# Nanobody variants against the histidine phosphotransfer protein HPT

The target was HPT, a histidine phosphotransfer domain protein from Rhodobacterales.

Target sequence: MIDWGRVSALREEVGREAFEEVVLMFLEETDETIRRLSAAPVAPLDEMLHFLKGSALNLGFRSVSRLCQEGERLAACGRGAEVELGVLVTSYRLARVEFLKGLERMEAG

Starting nanobody, numbered sequentially along the chain: QLQLVESGGGLVQAGGSMRLSCAASRNFSSSIVGWHRQAPGKQRELVAKIKDTRTDYADSVKGRFTISRDNTKNTVYLQMNSLKVEDTAVYYCAALSSWTGNFYWGQGTQVTVSS

Structure prediction before any mutation:
């Protein structure tokens, strides 16, 4: 589920021509964070989840942001092992696909 | 909150050079920092960005502009050489914070290139 209202607000904030580049900057960083979480999230897990939470909110990845918020809370309480990283990674990849498809519709409108 | 302040803009003749500075209110050494510009009647565009030591430039400025970072001063620079009238714009510093995942803008600095 993508918060297209937030996506539109981001586009107005940065301008239409810069928007694509800013989105690519966000996706480059979130893709890298997801890669690190998938491979060997040694530490600091709470910092990686905090970053991803903020980035997901800006991209309108609502479900990803909620998962990051919960995971951040758990990691901060020493319960990082309870964070469902597989669910987070899957949710991100699905959101990414939906987002890129929806951008095509938003650009056409 | 990360605050960005641009400086160094002004009036310059075509063919001239100018250096812009973007000072941050806190450490942003691990952030992606970009320079954007908005010319009269046009939309804002990304001109240059830096992540760690990697730099990227818009085709329109490659070979003329150089982005660099001095982490000891929490400052990112845009060296602009061989300036053209079409480089006239308000230049904005922007950062994607590695700490918050938020995107921050400065207030902008005017660059005017006269023929």
């Amino acid at each position: 589920m993508i918060d297209w209202g937030r996506v539109s607000a981001l586009r107005e904030e940065v301008g239409r021509e810069a928007f694509e580049e800013v989105v690519l900057m966000f996706l480059e960083e979130t893709d890298e964070t997801i890669r690190r979480l998938s491979a060997a999230p040694v530490a600091p897990l709470d910092e990686m989840l905090h970053f991803l939470k903020g980035s997901a909110l800006n991209l309108g990845f609502r479900s990803v942001s909620r998962l990051c918020q919960e995971g951040e809370r758990l990691a901060a309480c020493g319960r990082g092992a309870e964070v469902e990283l597989g669910v987070l990674v899957t949710s991100y990849r699905l959101a990414r696909v939906e987002f890129l498809k929806g951008l095509e519709r938003m650009e056409a409108g | 909150q990360l605050q960005l302040v641009e400086s160094g803009g002004g009036l310059v003749q075509a063919g001239g050079s100018m250096r812009l500075s973007c000072a941050a209110s806190r450490n942003f050494s691990s952030s992606i920092v970009g320079w954007h510009r908005q010319a009269p009647g046009k939309q804002r565009e990304l001109v240059a960005k830096i992540k760690d030591t990697r730099t990227d430039y818009a085709d329109s400025v490659k070979g003329r502009f150089t982005i660099s970072r001095d982490n000891t001063k929490n400052t990112v620079y845009l060296q602009m050489n061989s300036l053209k009238v079409e480089d006239t714009a308000v230049y904005y510093c922007a950062a994607l914070s590695s700490w918050t995942g938020n995107f921050y803008w400065g207030q902008g600095t005017q660059v005017t290139v006269s023929s």

All structures and binding outcomes here were predicted, with no measurements behind them.

## 1. F103L

Binder F103, in CDR3, rested against target V22, M25 and F26. Introducing F103L raised the predicted affinity, and this candidate became the template, the design on which further substitutions were made.

Leucine lightly brushed those residues and target E13 and V14. Hydrogen bonds appeared between the backbones of binder G101 and target S55, and between binder W105 and target E13. A smaller hydrophobic side chain may have let its neighbours settle closer.

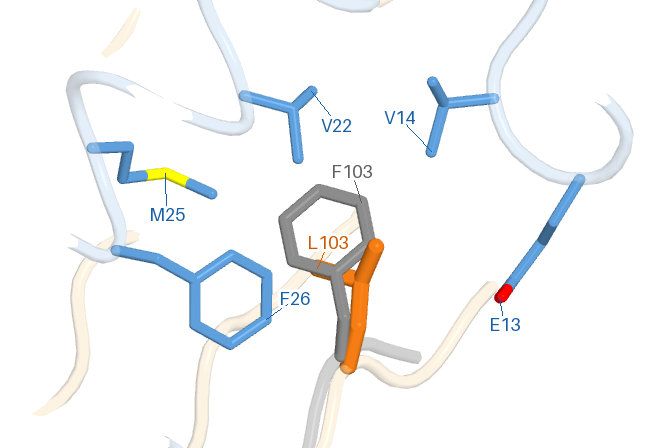
F103L, with the old side chain gray, the new one orange, and target E13, V14, V22, M25 and F26 blue. Only one of the repeated predictions is pictured each time, with dashes for its possible hydrogen bonds; some don't hold up in repeat predictions, and the text doesn't count them.

## 2. W99Y

Binder W99, also in CDR3, grazed target H50 and F51. After W99Y, the complex was predicted to form more readily, and the substitution was kept. Tyrosine sat against H50, suggesting that its smaller ring fitted this helix surface better.

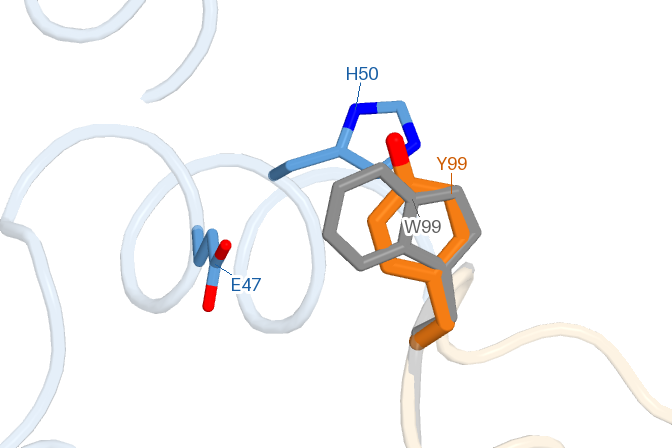
W99Y beside target E47 and H50.

## 3. G101N

The backbone of CDR3 residue G101 hydrogen-bonded to target N58. The binder bearing G101N was predicted to stick far worse than the template. It could not be placed reliably, perhaps because the loop needed glycine's small size or backbone freedom.

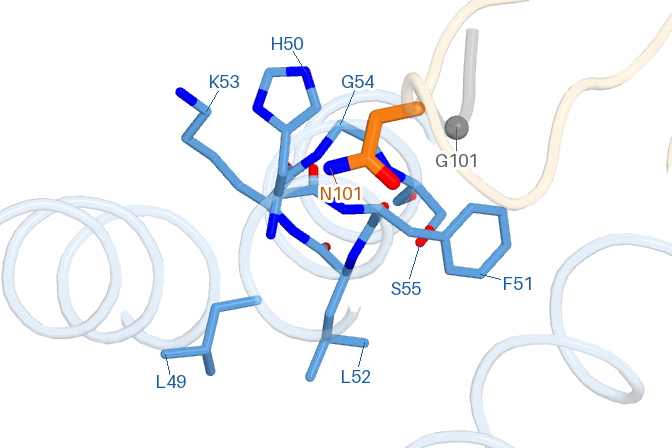
G101N overlaid on the template's pose, with target L49 through S55.

## 4. G101S

Serine offered a smaller replacement for the same glycine next to target N58. With G101S introduced, predicted affinity fell sharply. Again no dependable binding mode emerged, so even a short side chain seemed to be too much.

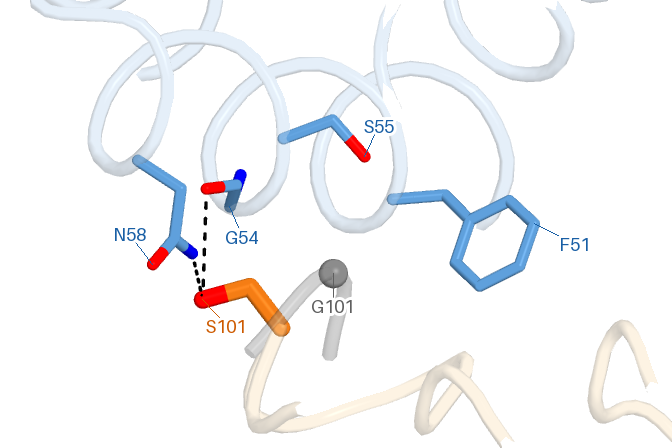
G101S with target F51, G54, S55 and N58.

## 5. N102S

The next binder residue, N102, also hydrogen-bonded to target N58. Introducing N102S lowered the computed affinity. Serine kept only a glancing contact with N58, probably being too short to maintain the bond.

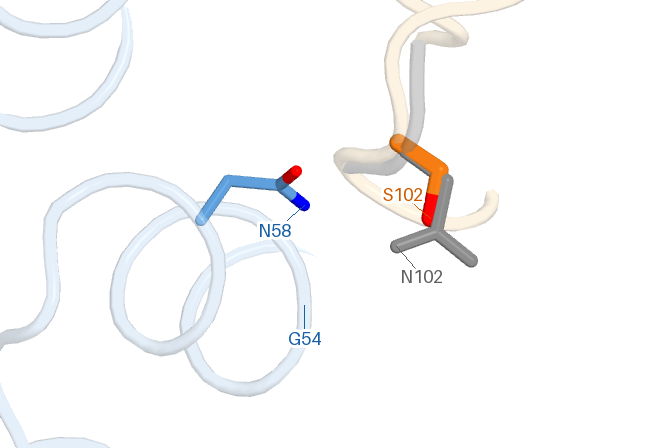
N102S near target G54 and N58.

## 6. L103A

In the template, L103 lightly contacted target L10, E13, V14 and F26. After L103A, the complex was expected to form far less readily. Its geometry was uncertain, but alanine plausibly left this largely hydrophobic patch underfilled, with leucine the best size of the three tried.

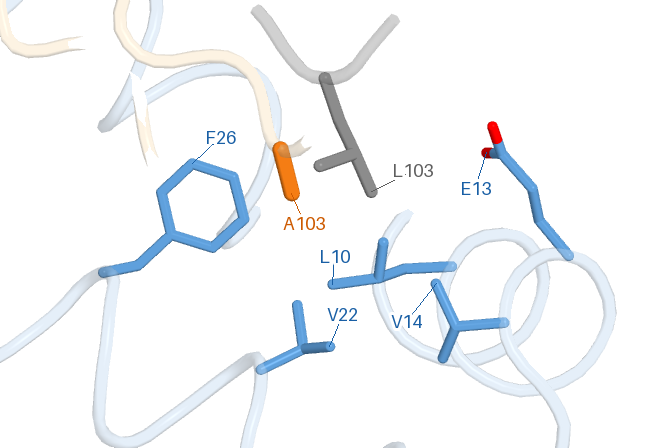
L103A among target L10, E13, V14, V22 and F26.

## 7. K51R

Binder K51, in CDR2, formed a salt bridge with target E29. The binder bearing K51R was predicted to stick much worse than the template.

Arginine kept that bridge, hydrogen-bonded to the target's E28 backbone and contacted E32, but also approached the positively charged target R36. Binder R54 lost its bridge to E28 while binder K49 gained one, and binder W105 lost its hydrogen bond to target E13. Repulsion and rearrangement may have outweighed the added contacts.

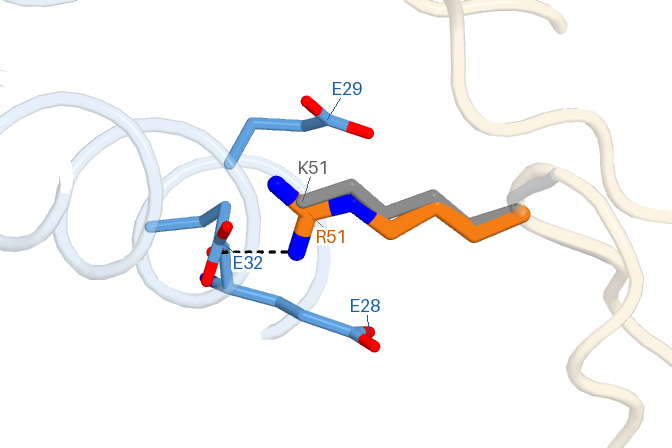
K51R with target E28, E29 and E32, the template overlaid on the new pose.

## 8. S97M

CDR3 residue S97 only skimmed target F51. With S97M introduced, modelled affinity dropped steeply. No trustworthy arrangement was found; the long side chain may have disturbed the loop.

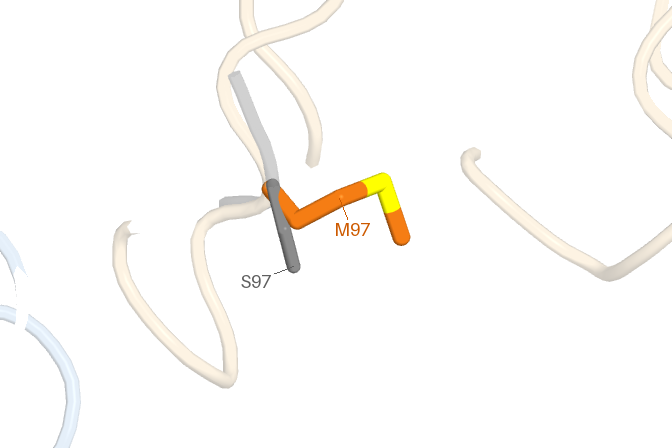
S97M, with no target residue near enough to be drawn.

## 9. T100D

Binder T100, in CDR3, lay loosely against target H50, F51, G54 and S55. Introducing T100D raised the predicted affinity, and the template was updated.

Aspartate made the same light contacts, while binder Y99 lost its packing against H50, so the contacts did not explain the gain. A short acidic side chain may have suited the local electrostatics or loop shape.

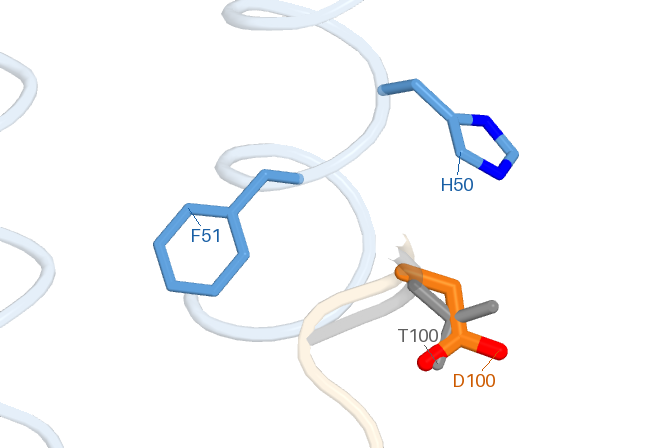
T100D beside target H50 and F51.

## 10. K49L

CDR2 residue K49 formed a salt bridge with target E21 and leaned on M25. After K49L, the complex was predicted to form much less readily.

Leucine touched both but could not pair with the charge. The binder shifted: its I32 left target E29 for V22 and F26, and its Q43 lost hold of target R16. Lysine's charge probably helped position the binder on this acidic helix.

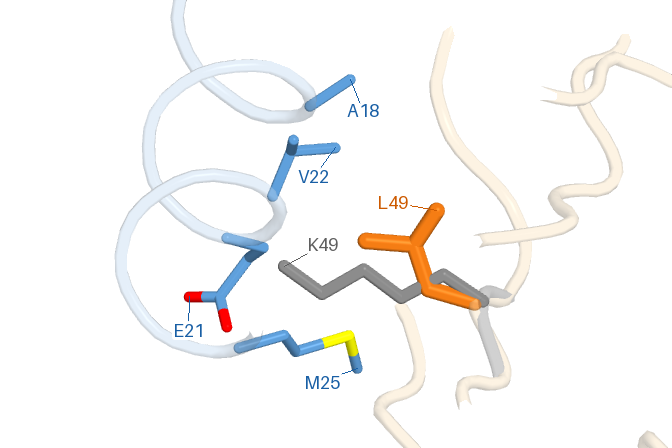
K49L with target A18, E21, V22 and M25, the template overlaid on the new pose.

## 11. S97D

This candidate placed a charge at binder S97, on the fringe of target F51. The binder bearing S97D was predicted to stick about as well as the template, which stayed unchanged. Aspartate also only skimmed F51, while binder L96 and Y99 gained packing against target E29 and H50, respectively. Short polar residues seemed acceptable where methionine was not.

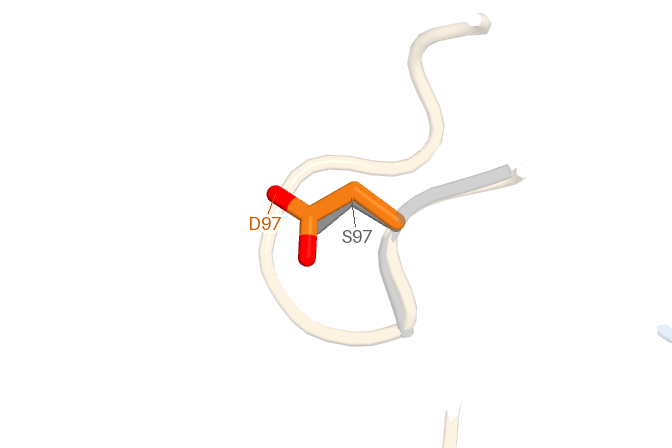
S97D, with no target residue within drawing distance.

## 12. S98V

Neighbouring binder S98 also made marginal contact with target F51. With S98V introduced, computed affinity fell. Valine's contact was just as faint; binder L96 gained packing against target E29, but W105 lost it against target E13. Valine's branching next to the backbone may have strained CDR3.

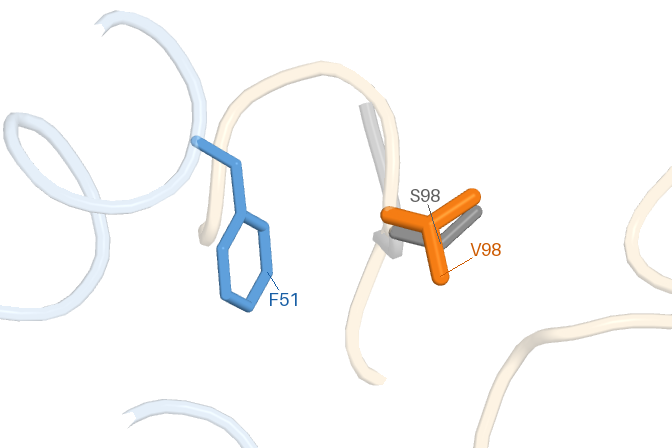
S98V near target F51.

## 13. D100I

The template's D100 brushed target H50, F51, G54 and S55. Introducing D100I greatly lowered the predicted affinity.

Isoleucine kept those contacts, and some packing appeared elsewhere. However, binder K49 lost its interactions with target E21 and M25, and binder W105 its hydrogen bond to target E13. Replacing the charge with a hydrophobic group may have changed how the binder sat.

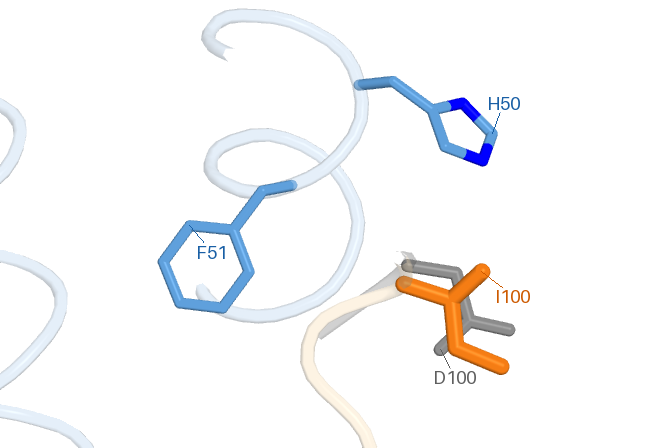
D100I beside target H50 and F51.

## 14. S98L

Leucine next replaced binder S98, at the edge of target F51. After S98L, the complex was expected to form about as readily, and the template kept serine. Leucine nestled against target E29 and F51 without evident benefit. Its tolerance suggested that valine's problem was shape rather than bulk.

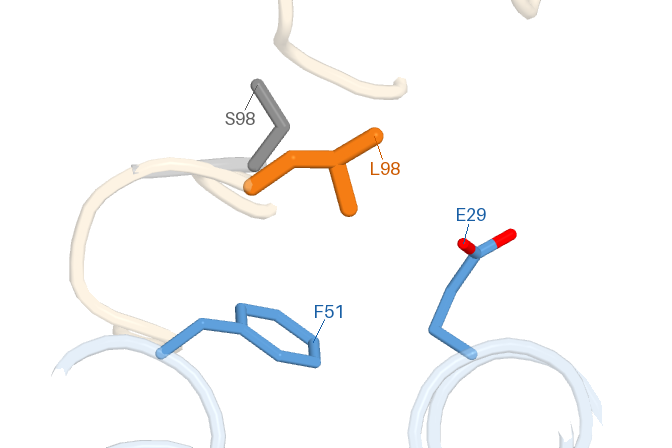
S98L with target E29 and F51.

## 15. I32V

Binder I32, in CDR1, lay against target M25 and E29. The binder bearing I32V was predicted to stick better than the template and replaced it.

Valine retained both contacts. Binder L96 and Y99 gained packing against target E29 and H50, while binder Q43 and K49 lost it against target R16 and M25. Trimming one carbon may have let CDR3 seat more snugly.

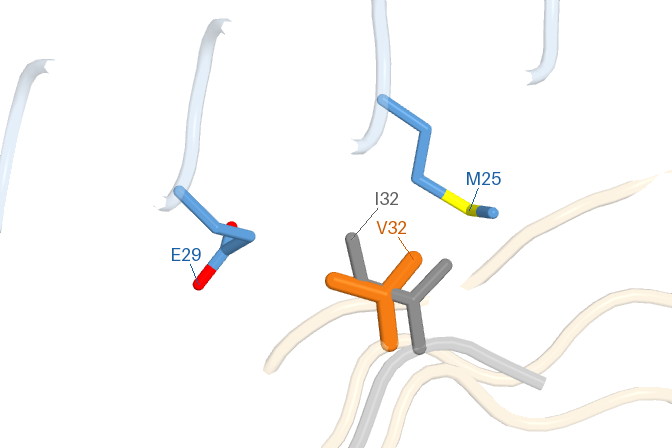
I32V against target M25 and E29.

## 16. D100H

Histidine took the place of binder D100, which lightly touched target H50, F51, G54 and S55. With D100H introduced, predicted affinity fell sharply.

Histidine hydrogen-bonded to H50 and other contacts appeared, but binder W105 lost its hydrogen bond to target E13. As with isoleucine, added bulk or loss of the negative charge was a plausible cause.

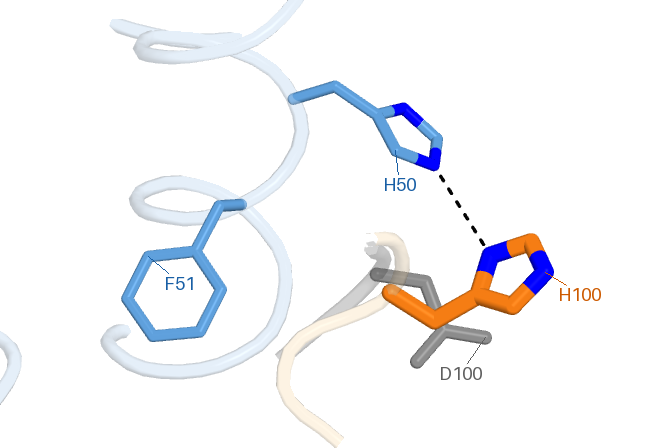
D100H beside target H50 and F51.

## 17. G101E

Binder G101 used its backbone to hydrogen-bond with target N58 and the backbone of S55. Introducing G101E greatly lowered the predicted affinity. As with asparagine and serine, no reliable complex emerged, suggesting that this close approach left no room for a side chain.

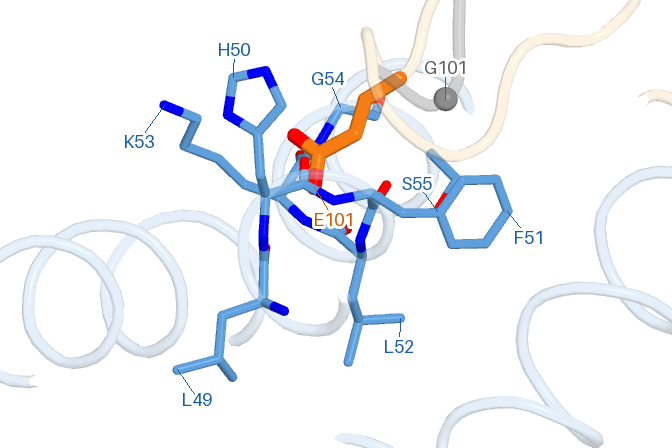
G101E overlaid on the template's pose, with target L49 through S55.

## The final design and what the predictions favored

Candidate 15 was best overall. It carried I32V, W99Y, T100D and F103L, and was predicted to bind far better than the start, with a confidently modelled interface.

Final sequence: QLQLVESGGGLVQAGGSMRLSCAASRNFSSSVVGWHRQAPGKQRELVAKIKDTRTDYADSVKGRFTISRDNTKNTVYLQMNSLKVEDTAVYYCAALSSYDGNLYWGQGTQVTVSS

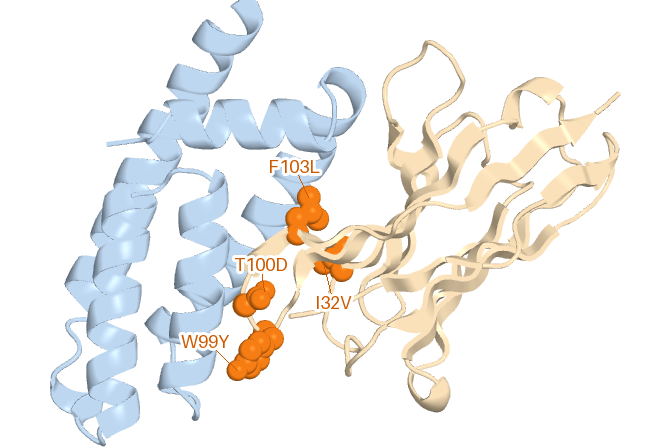
The final complex, with the target pale blue, the binder pale orange and side chains differing from the start as orange spheres.

The predictions favored positive CDR2 residues facing the target's acidic helix: K51 paired with target E29, R54 with target E28, and lysine was preferred at 49. Hydrophobic binder V32 and L96 covered the area around target M25, while framework Q43, L46 and W105 held the target's stretch from E13 to E21.

In CDR3, they favored glycine at 101 and asparagine at 102 for hydrogen bonding around target S55 and N58, tyrosine at 99 against target H50, aspartate at 100, and a medium-sized hydrophobic residue at 103. The binder changes they argued against were a side chain at 101, alanine at 103, serine at 102, bulkier non-acidic residues at 100, valine at 98, methionine at 97, arginine at 51 and leucine at 49.